Reshaping a minibinder against the Streptomyces toxin Doc

The target was Doc, a toxin from Streptomyces: MELHIDMRWLLDRQEELLGKELGVRDYSGLVAAVARHRVNTPQLEVGEPDAYWRAAALLEQLVLLRPLPARNAYFAYGVAVAYIRASGEEIDDSFEPWRDLITDIRALRLTVYDIADRLRSWRSTG

The starting design was a 75-residue minibinder: SSEEIFLMADDMEDLLEDMLEQVKPKYRKKIRKAMREKFDELVKKVENGKMTKEEAKNEFKKDLIERAKPYLKNN

Folding the sequences together gives this model.
């Protein structure tokens, strides 16, 4: 199932996760995340974009572009989890593996496909 | 507590990236690498109860300023 979100959806997640106090430092980072998650150009060997690939695109863009004044990793984490769940999937949301993933993203060691694979490895059936 | 360590790590990453925006691009990779090592050390100390979260954030900030200061963009 394919879910595309928009700016309003991201801002609603910000309010749910962080309240109303922070605002947005740079809206272009949010625009980029929305644009990136909608891309349909998968490499043949990994197949079609699924919810985990699109969540990985959101996560990567929010982590790297830091659109909020603070708490960008926490926001990116919450957005990715919310996207996966809104897509009808479940994922283990334990803080330590997600913290390690975000550290790896900031180190520029992972492609969006690598991120998606790690998210798929955390899929839960509960 | 794992959430608190996540938030501490988030704070330290934000400090690093904000400082790097003020650093000459040529030196950003060097500073990021050095601060990654410090980051990992401090997270472990907090996880093991050897340091408080606030002490870790303060030490991270001080080390970052010292390493970045010689390479800040001048106007």
């Amino acid at each position: 199932m394919e879910l595309h979100i928009d700016m309003r959806w991201l801002l609603d997640r910000q309010e749910e996760l962080l309240g109303k106090e922070l605002g947005v430092r740079d809206y272009s980072g949010l625009v980029a995340a929305v644009a990136r998650h909608r891309v349909n150009t998968p490499q043949l060997e990994v197949g079609e974009p699924d919810a985990y690939w699109r969540a990985a695109a959101l996560l990567e863009q929010l982590v790297l572009l830091r659109p909020l004044p603070a708490r960008n990793a926490y926001f990116a984490y919450g957005v990715a989890v919310a996207y996966i769940r809104a897509s009808g999937e479940e994922i283990d949301d334990s803080f330590e593996p997600w913290r390690d993933l975000i550290t790896d993203i900031r180190a520029l060691r992972l492609t969006v496909y690598d991120i998606a694979d790690r998210l798929r490895s955390w899929r839960s059936t509960g | 507590s794992s959430e608190e360590i996540f938030l501490m790590a988030d704070d330290m990453e934000d400090l690093l990236e904000d400082m790097l925006e003020q650093v000459k691009p040529k030196y950003r990779k060097k500073i990021r690498k050095a601060m990654r090592e410090k980051f990992d050390e401090l997270v472990k100390k907090v996880e093991n109860g050897k340091m408080t979260k606030e002490e870790a954030k303060n030490e991270f900030k001080k080390d970052l300023i010292e390493r970045a200061k010689p390479y800040l963009k001048n106007n």

The site on Doc combined a helical patch, including Ala73, Tyr74, Tyr77, Phe95, Trp98 and Ile102, with several arginines: Arg66 and Arg71 in loops, Arg99 and Arg106 on a helix. The binder met it mainly through its first helix. Every structure and outcome here was a computer prediction, and none came from an experiment. Each step applied swaps to the working design, the best one up to that point.

The first step paired E3R with D10M. The binder's Glu3 had rested against Doc's Phe95, while Asp10 touched Doc's Arg71 and hydrogen-bonded to the backbone of Ala73 and Tyr74. Computed binding went down sharply, and no reliable pose emerged. Methionine's side chain could not replace those bonds, but the charge reversal at position 3 may also have mattered.

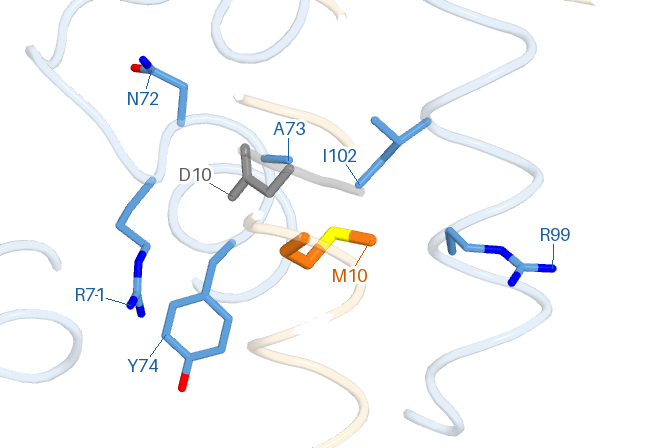
D10M, with the old side chain gray, the new one orange, and Doc's residues, including Arg71, Ala73 and Tyr74, blue. In every panel, a dashed line is a polar contact in that particular model; the description keeps to bonds found in a majority of the models.

Next came F6R and D18E. The binder's Phe6 had nestled among Doc's Ala73, Tyr74, Tyr77, Phe95, Trp98, Arg99 and Ile102, and Asp18 formed salt bridges with Doc's Arg25 and Arg66. The pair was predicted to be severely damaging. The binder could not be placed with confidence, plausibly because a charge suited that largely hydrophobic pocket poorly.

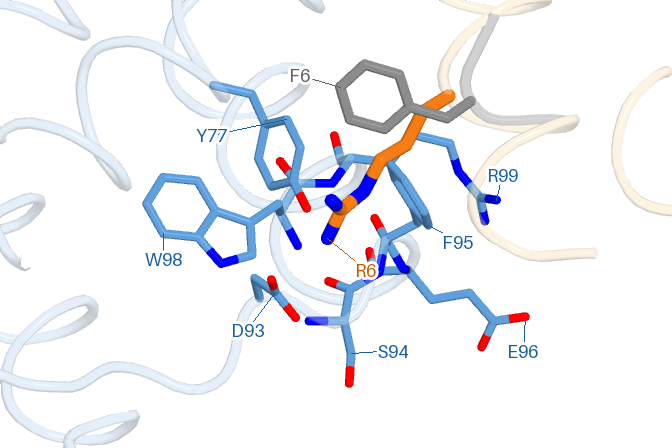
F6R laid onto the earlier pose, beside Doc's Tyr77, Phe95, Trp98 and Arg99.

E3V and R32Y changed the glutamate beside Doc's Phe95 and a second-helix arginine with no lasting target contact. This was computed to be strongly unfavorable. Val3 leaned on Doc's Tyr74, and Tyr32 found no partner. Losses nearby may explain the result: the binder's Ile5 left Doc's Arg99, Phe6 left Ile102, and Leu7 lost its backbone hydrogen bond to Arg71.

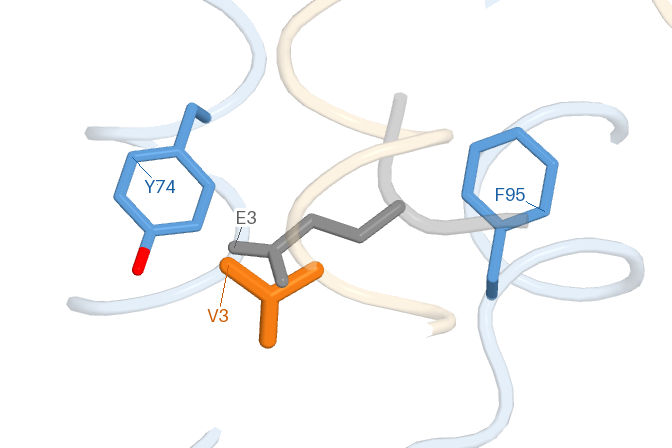
E3V with Doc's Tyr74 and Phe95.

The fourth step, F6W with D10I, replaced both the ring in the pocket and the aspartate bonded to Doc's backbone. Computed binding fell a long way. Trp6 reached only Doc's Tyr77, Phe95 and Arg99, while Ile10 lay against Arg71, Ala73 and Tyr74 without hydrogen bonds. The design seemed to have surrendered polar contacts without filling the pocket any better.

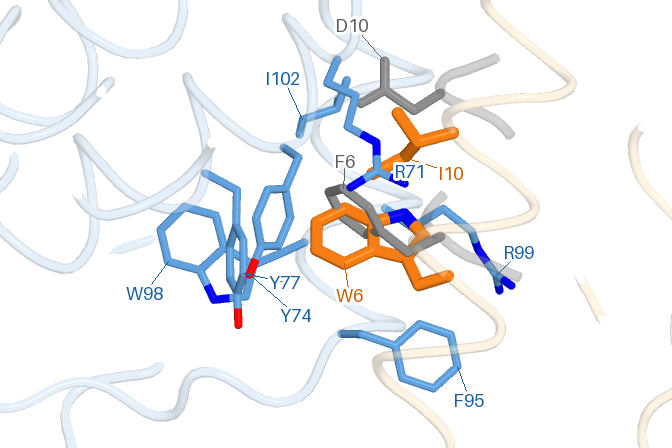
F6W and D10I among Doc's Arg71, Tyr74, Tyr77, Phe95 and Arg99.

E3D shortened the side chain touching Doc's Phe95, and D18G removed the one bridging to Doc's Arg25 and Arg66. Together they were predicted to be highly damaging. The pose shifted, with Asp3 hydrogen-bonding to Doc's Tyr77 but sitting near the like-charged Asp93, and Gly18 holding nothing steadily. Repulsion, lost salt bridges and glycine's weak helix preference could all have contributed.

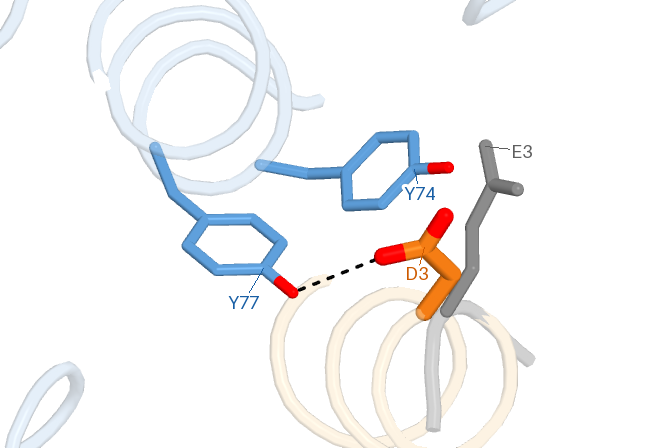
E3D near Doc's Tyr74 and Tyr77, with the old binder laid onto the new pose.

E3P then accompanied E47Q. Glu3 had its contact with Doc's Phe95, and Glu47, on the binder's second helix, bridged to Doc's Arg99 while lying near Glu96. Computed binding went down. Pro3 only grazed Doc's Tyr74, Gln47 disengaged, and the binder's Ile5, Phe6 and Leu7 lost contacts. Relief from repulsion apparently did not cover these losses.

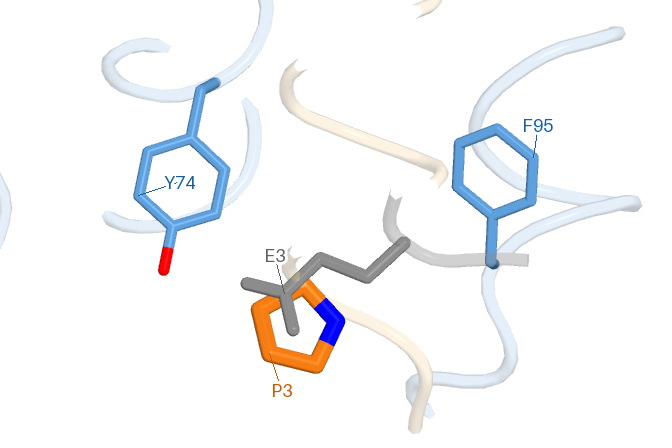
E3P beside Doc's Tyr74 and Phe95.

The seventh step made D14H and E21Q, where Asp14 had hydrogen-bonded to the backbone of Doc's Arg71 and Glu21 had paired with Doc's Arg66. The combination was computed to be unfavorable. His14 made new hydrogen bonds to Doc's Arg66 and Asn72, but Gln21 kept no steady contact. Removing acids beside these arginines probably cost more than the new bonds returned.

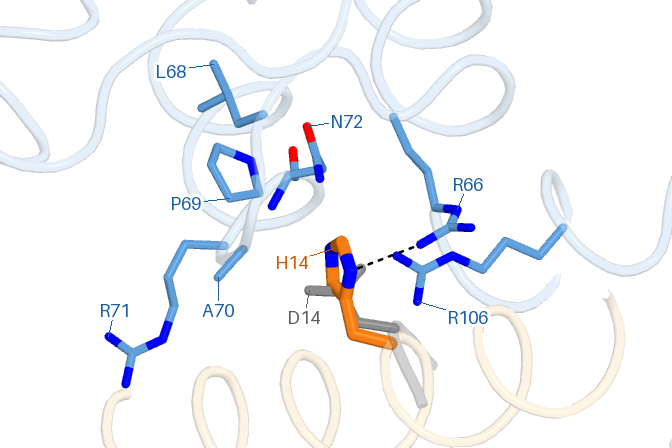
D14H with Doc's Arg66, Ala70, Arg71 and Asn72.

E3F and F6E exchanged the glutamate next to Doc's Phe95 and the phenylalanine in the pocket. Computed binding dropped steeply, leaving no trustworthy pose. Burying a carboxylate among aromatic rings was likely costly, and a ring one turn away offered no apparent rescue.

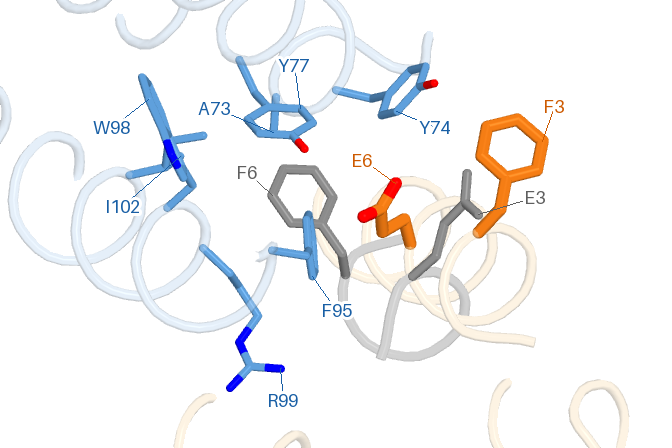
F6E and E3F with Doc's Tyr74, Tyr77, Phe95 and Trp98.

In the ninth step, F6I replaced the pocket ring and E17Q neutralized a residue lying against Doc's Arg66. These swaps were predicted to be very damaging, and the binder's placement became uncertain. Hydrophobicity alone may not have sufficed at position 6, since branched isoleucine lacks a flat ring, though the lost charge could have shared the blame.

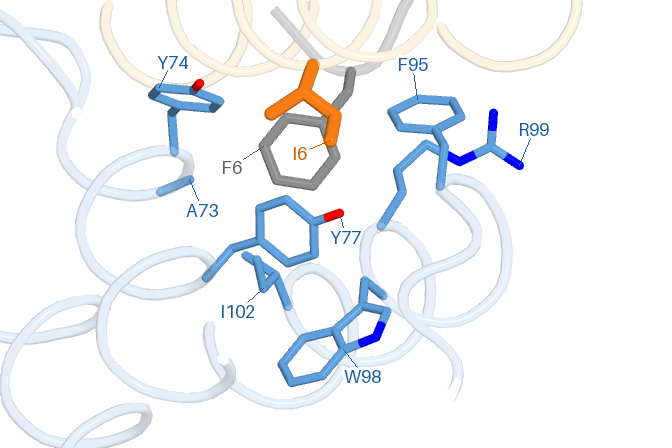
F6I among Doc's Tyr74, Tyr77, Phe95, Trp98 and Ile102.

I5E and L7D put acids on either side of the binder's Phe6. Ile5 had touched Doc's Arg99, and Leu7 its Arg71 and Tyr74. The result was computed to be deeply unfavorable, with no dependable pose. Despite the neighboring arginines, this stretch seemed to need nonpolar packing, and aspartate may also have weakened the helix.

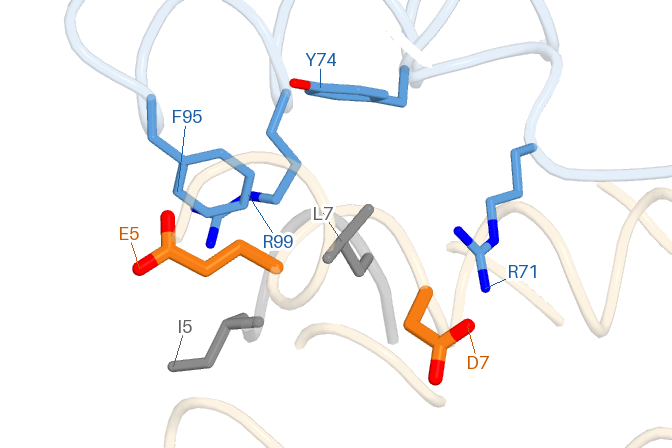
L7D and I5E with Doc's Arg71, Tyr74, Phe95 and Arg99.

D10Y came with R36P. Asp10 had bonded to Doc's backbone, while Arg36, in the binder's second helix, only brushed Doc's Thr103 and Arg106. Computed binding went far down, and no convincing arrangement was found. Proline could have disrupted that helix, so the step said little about tyrosine alone.

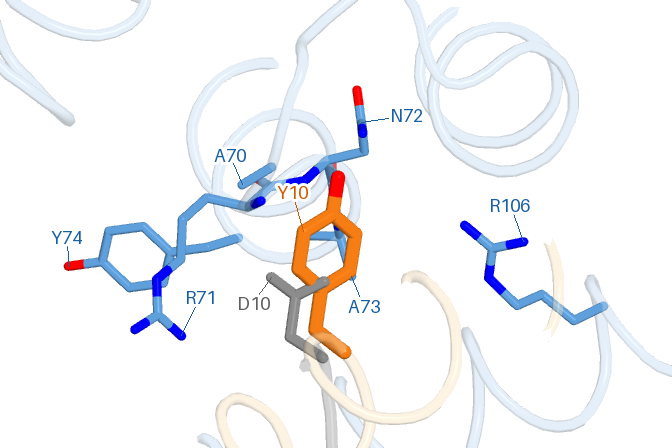
D10Y laid onto the earlier pose, near Doc's Arg71, Ala73 and Tyr74.

The twelfth step combined E3R and D10W, again replacing the glutamate on Doc's Phe95 and the aspartate bonded to the backbone of Doc's Ala73 and Tyr74. This was predicted to be advantageous, and both swaps entered the working design.

The pose shifted. Trp10 settled among Doc's Ala73, Tyr74, Tyr77, Phe95, Trp98 and Ile102, while the binder's Phe6 gave up Ala73 and Tyr74. The binder's Ala9 and Glu13 gained contact with Doc's Phe95, and Arg3 merely skimmed Tyr74. Since the first step also carried E3R, the difference between those variants lay in tryptophan versus methionine. The broad indole ring probably filled the pocket well enough to repay the lost hydrogen bonds.

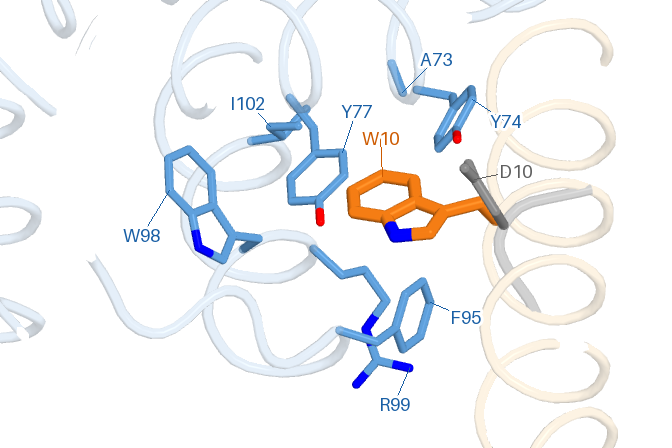
D10W among Doc's Tyr74, Tyr77, Phe95, Trp98 and Ile102, with the old binder laid onto the new pose.

From this design came E21V and R36Q. Glu21 now touched Doc's Arg66 and bridged to Arg106. Arg36 bridged to Doc's Asp100 and hydrogen-bonded to Thr103, though it lay against the like-charged Arg99. The swaps were computed to be unfavorable. Val21 retained only Doc's Arg66, and Gln36 scarcely reached Arg99 and Asp100. The missing salt bridges likely outweighed a new hydrogen bond from the binder's Arg32 to Doc's Thr103.

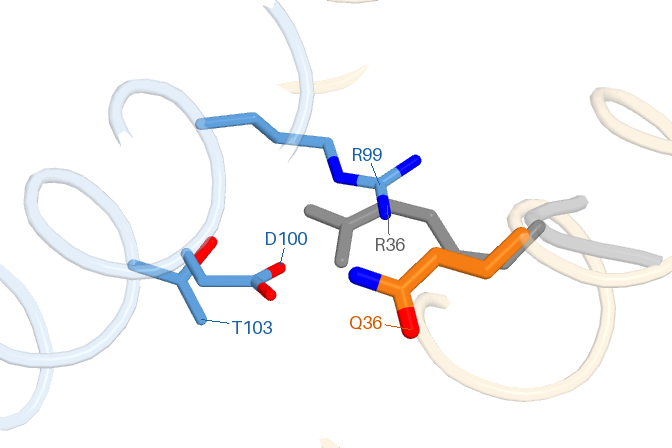
R36Q with Doc's Arg99, Asp100 and Thr103.

A9Y and F39I altered residues on the binder's first and second helices that both pressed on Doc's Phe95. Computed binding went down heavily. In a different pose, Tyr9 touched Doc's Phe95 and Arg99, while Ile39 had no stable contact. Added bulk at position 9, the missing ring at 39, or both may have spoiled the fit.

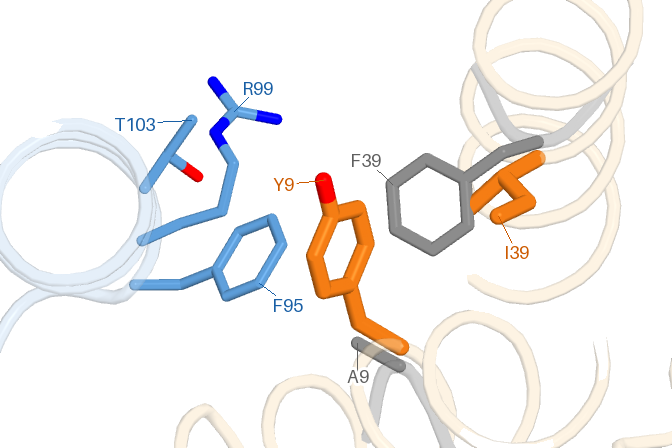
A9Y and F39I with Doc's Phe95, Arg99 and Thr103, the old binder laid onto the new pose.

F6L was tried with E54A. Phe6 now lay against Doc's Tyr77 and Phe95, and Glu54, on the binder's third helix, had no regular target partner. The step was predicted to be damaging. Leu6 kept Doc's Phe95 but lost Tyr77, suggesting that the ring still mattered, although an indirect effect of E54A remained possible.

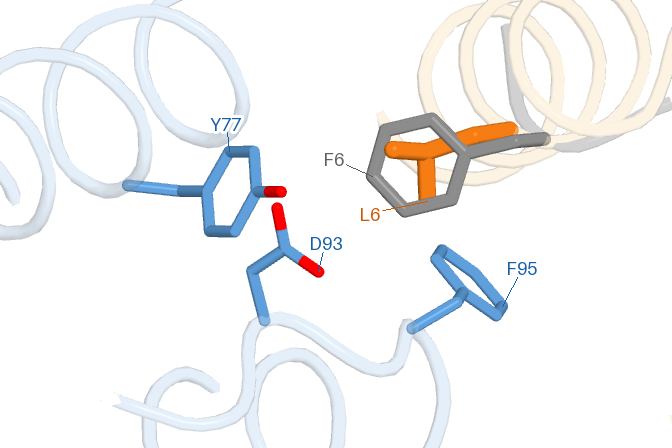
F6L beside Doc's Tyr77, Asp93 and Phe95.

D11A and D40K replaced an aspartate that bridged to Doc's Arg71 and a second-helix aspartate without steady target contact. Computed binding went up, and both swaps were kept. Ala11 hardly touched Doc's Arg71 and Lys40 found no partner, but the binder's Asp14 gained a hydrogen bond to the backbone of Doc's Asn72. Alanine may have steadied the helix, yet the contacts did not clearly explain the gain, and neither swap was tested alone.

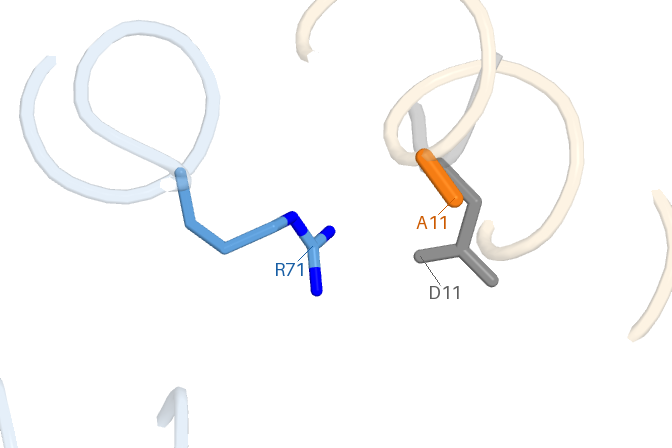
D11A with Doc's Arg71.

The best design overall thus carried E3R, D10W, D11A and D40K. Its computed binding stood far above the start's, with a confidently predicted interface.

Its sequence was: SSREIFLMAWAMEDLLEDMLEQVKPKYRKKIRKAMREKFKELVKKVENGKMTKEEAKNEFKKDLIERAKPYLKNN

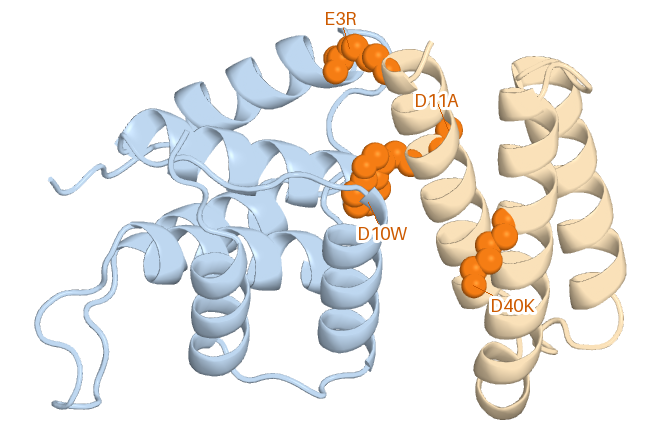
The whole final complex, with Doc pale blue, the binder pale orange, and side chains differing from the start as orange spheres.

What, then, did Doc want from a binder? With the caution that swaps always came in pairs, the predictions favored tryptophan at binder position 10, filling the aromatic pocket. Around it, they favored phenylalanines at 6 and 39 and a small alanine at 9 against Doc's Phe95, with leucine at 7 against Tyr74.

Farther along the first helix, the favored design kept acids: Asp14 for Doc's Arg71 and the adjoining backbone, and Glu17, Asp18 and Glu21 for Doc's Arg66 and Arg106. The binder's Arg36 reached Doc's Thr103, whereas the acid at binder position 11 was dispensable. The predictions argued against charges at positions 5 to 7, bulk at 9, glycine or proline within the helices, and stripping away the acids from 14 to 21 that faced Doc's arginines.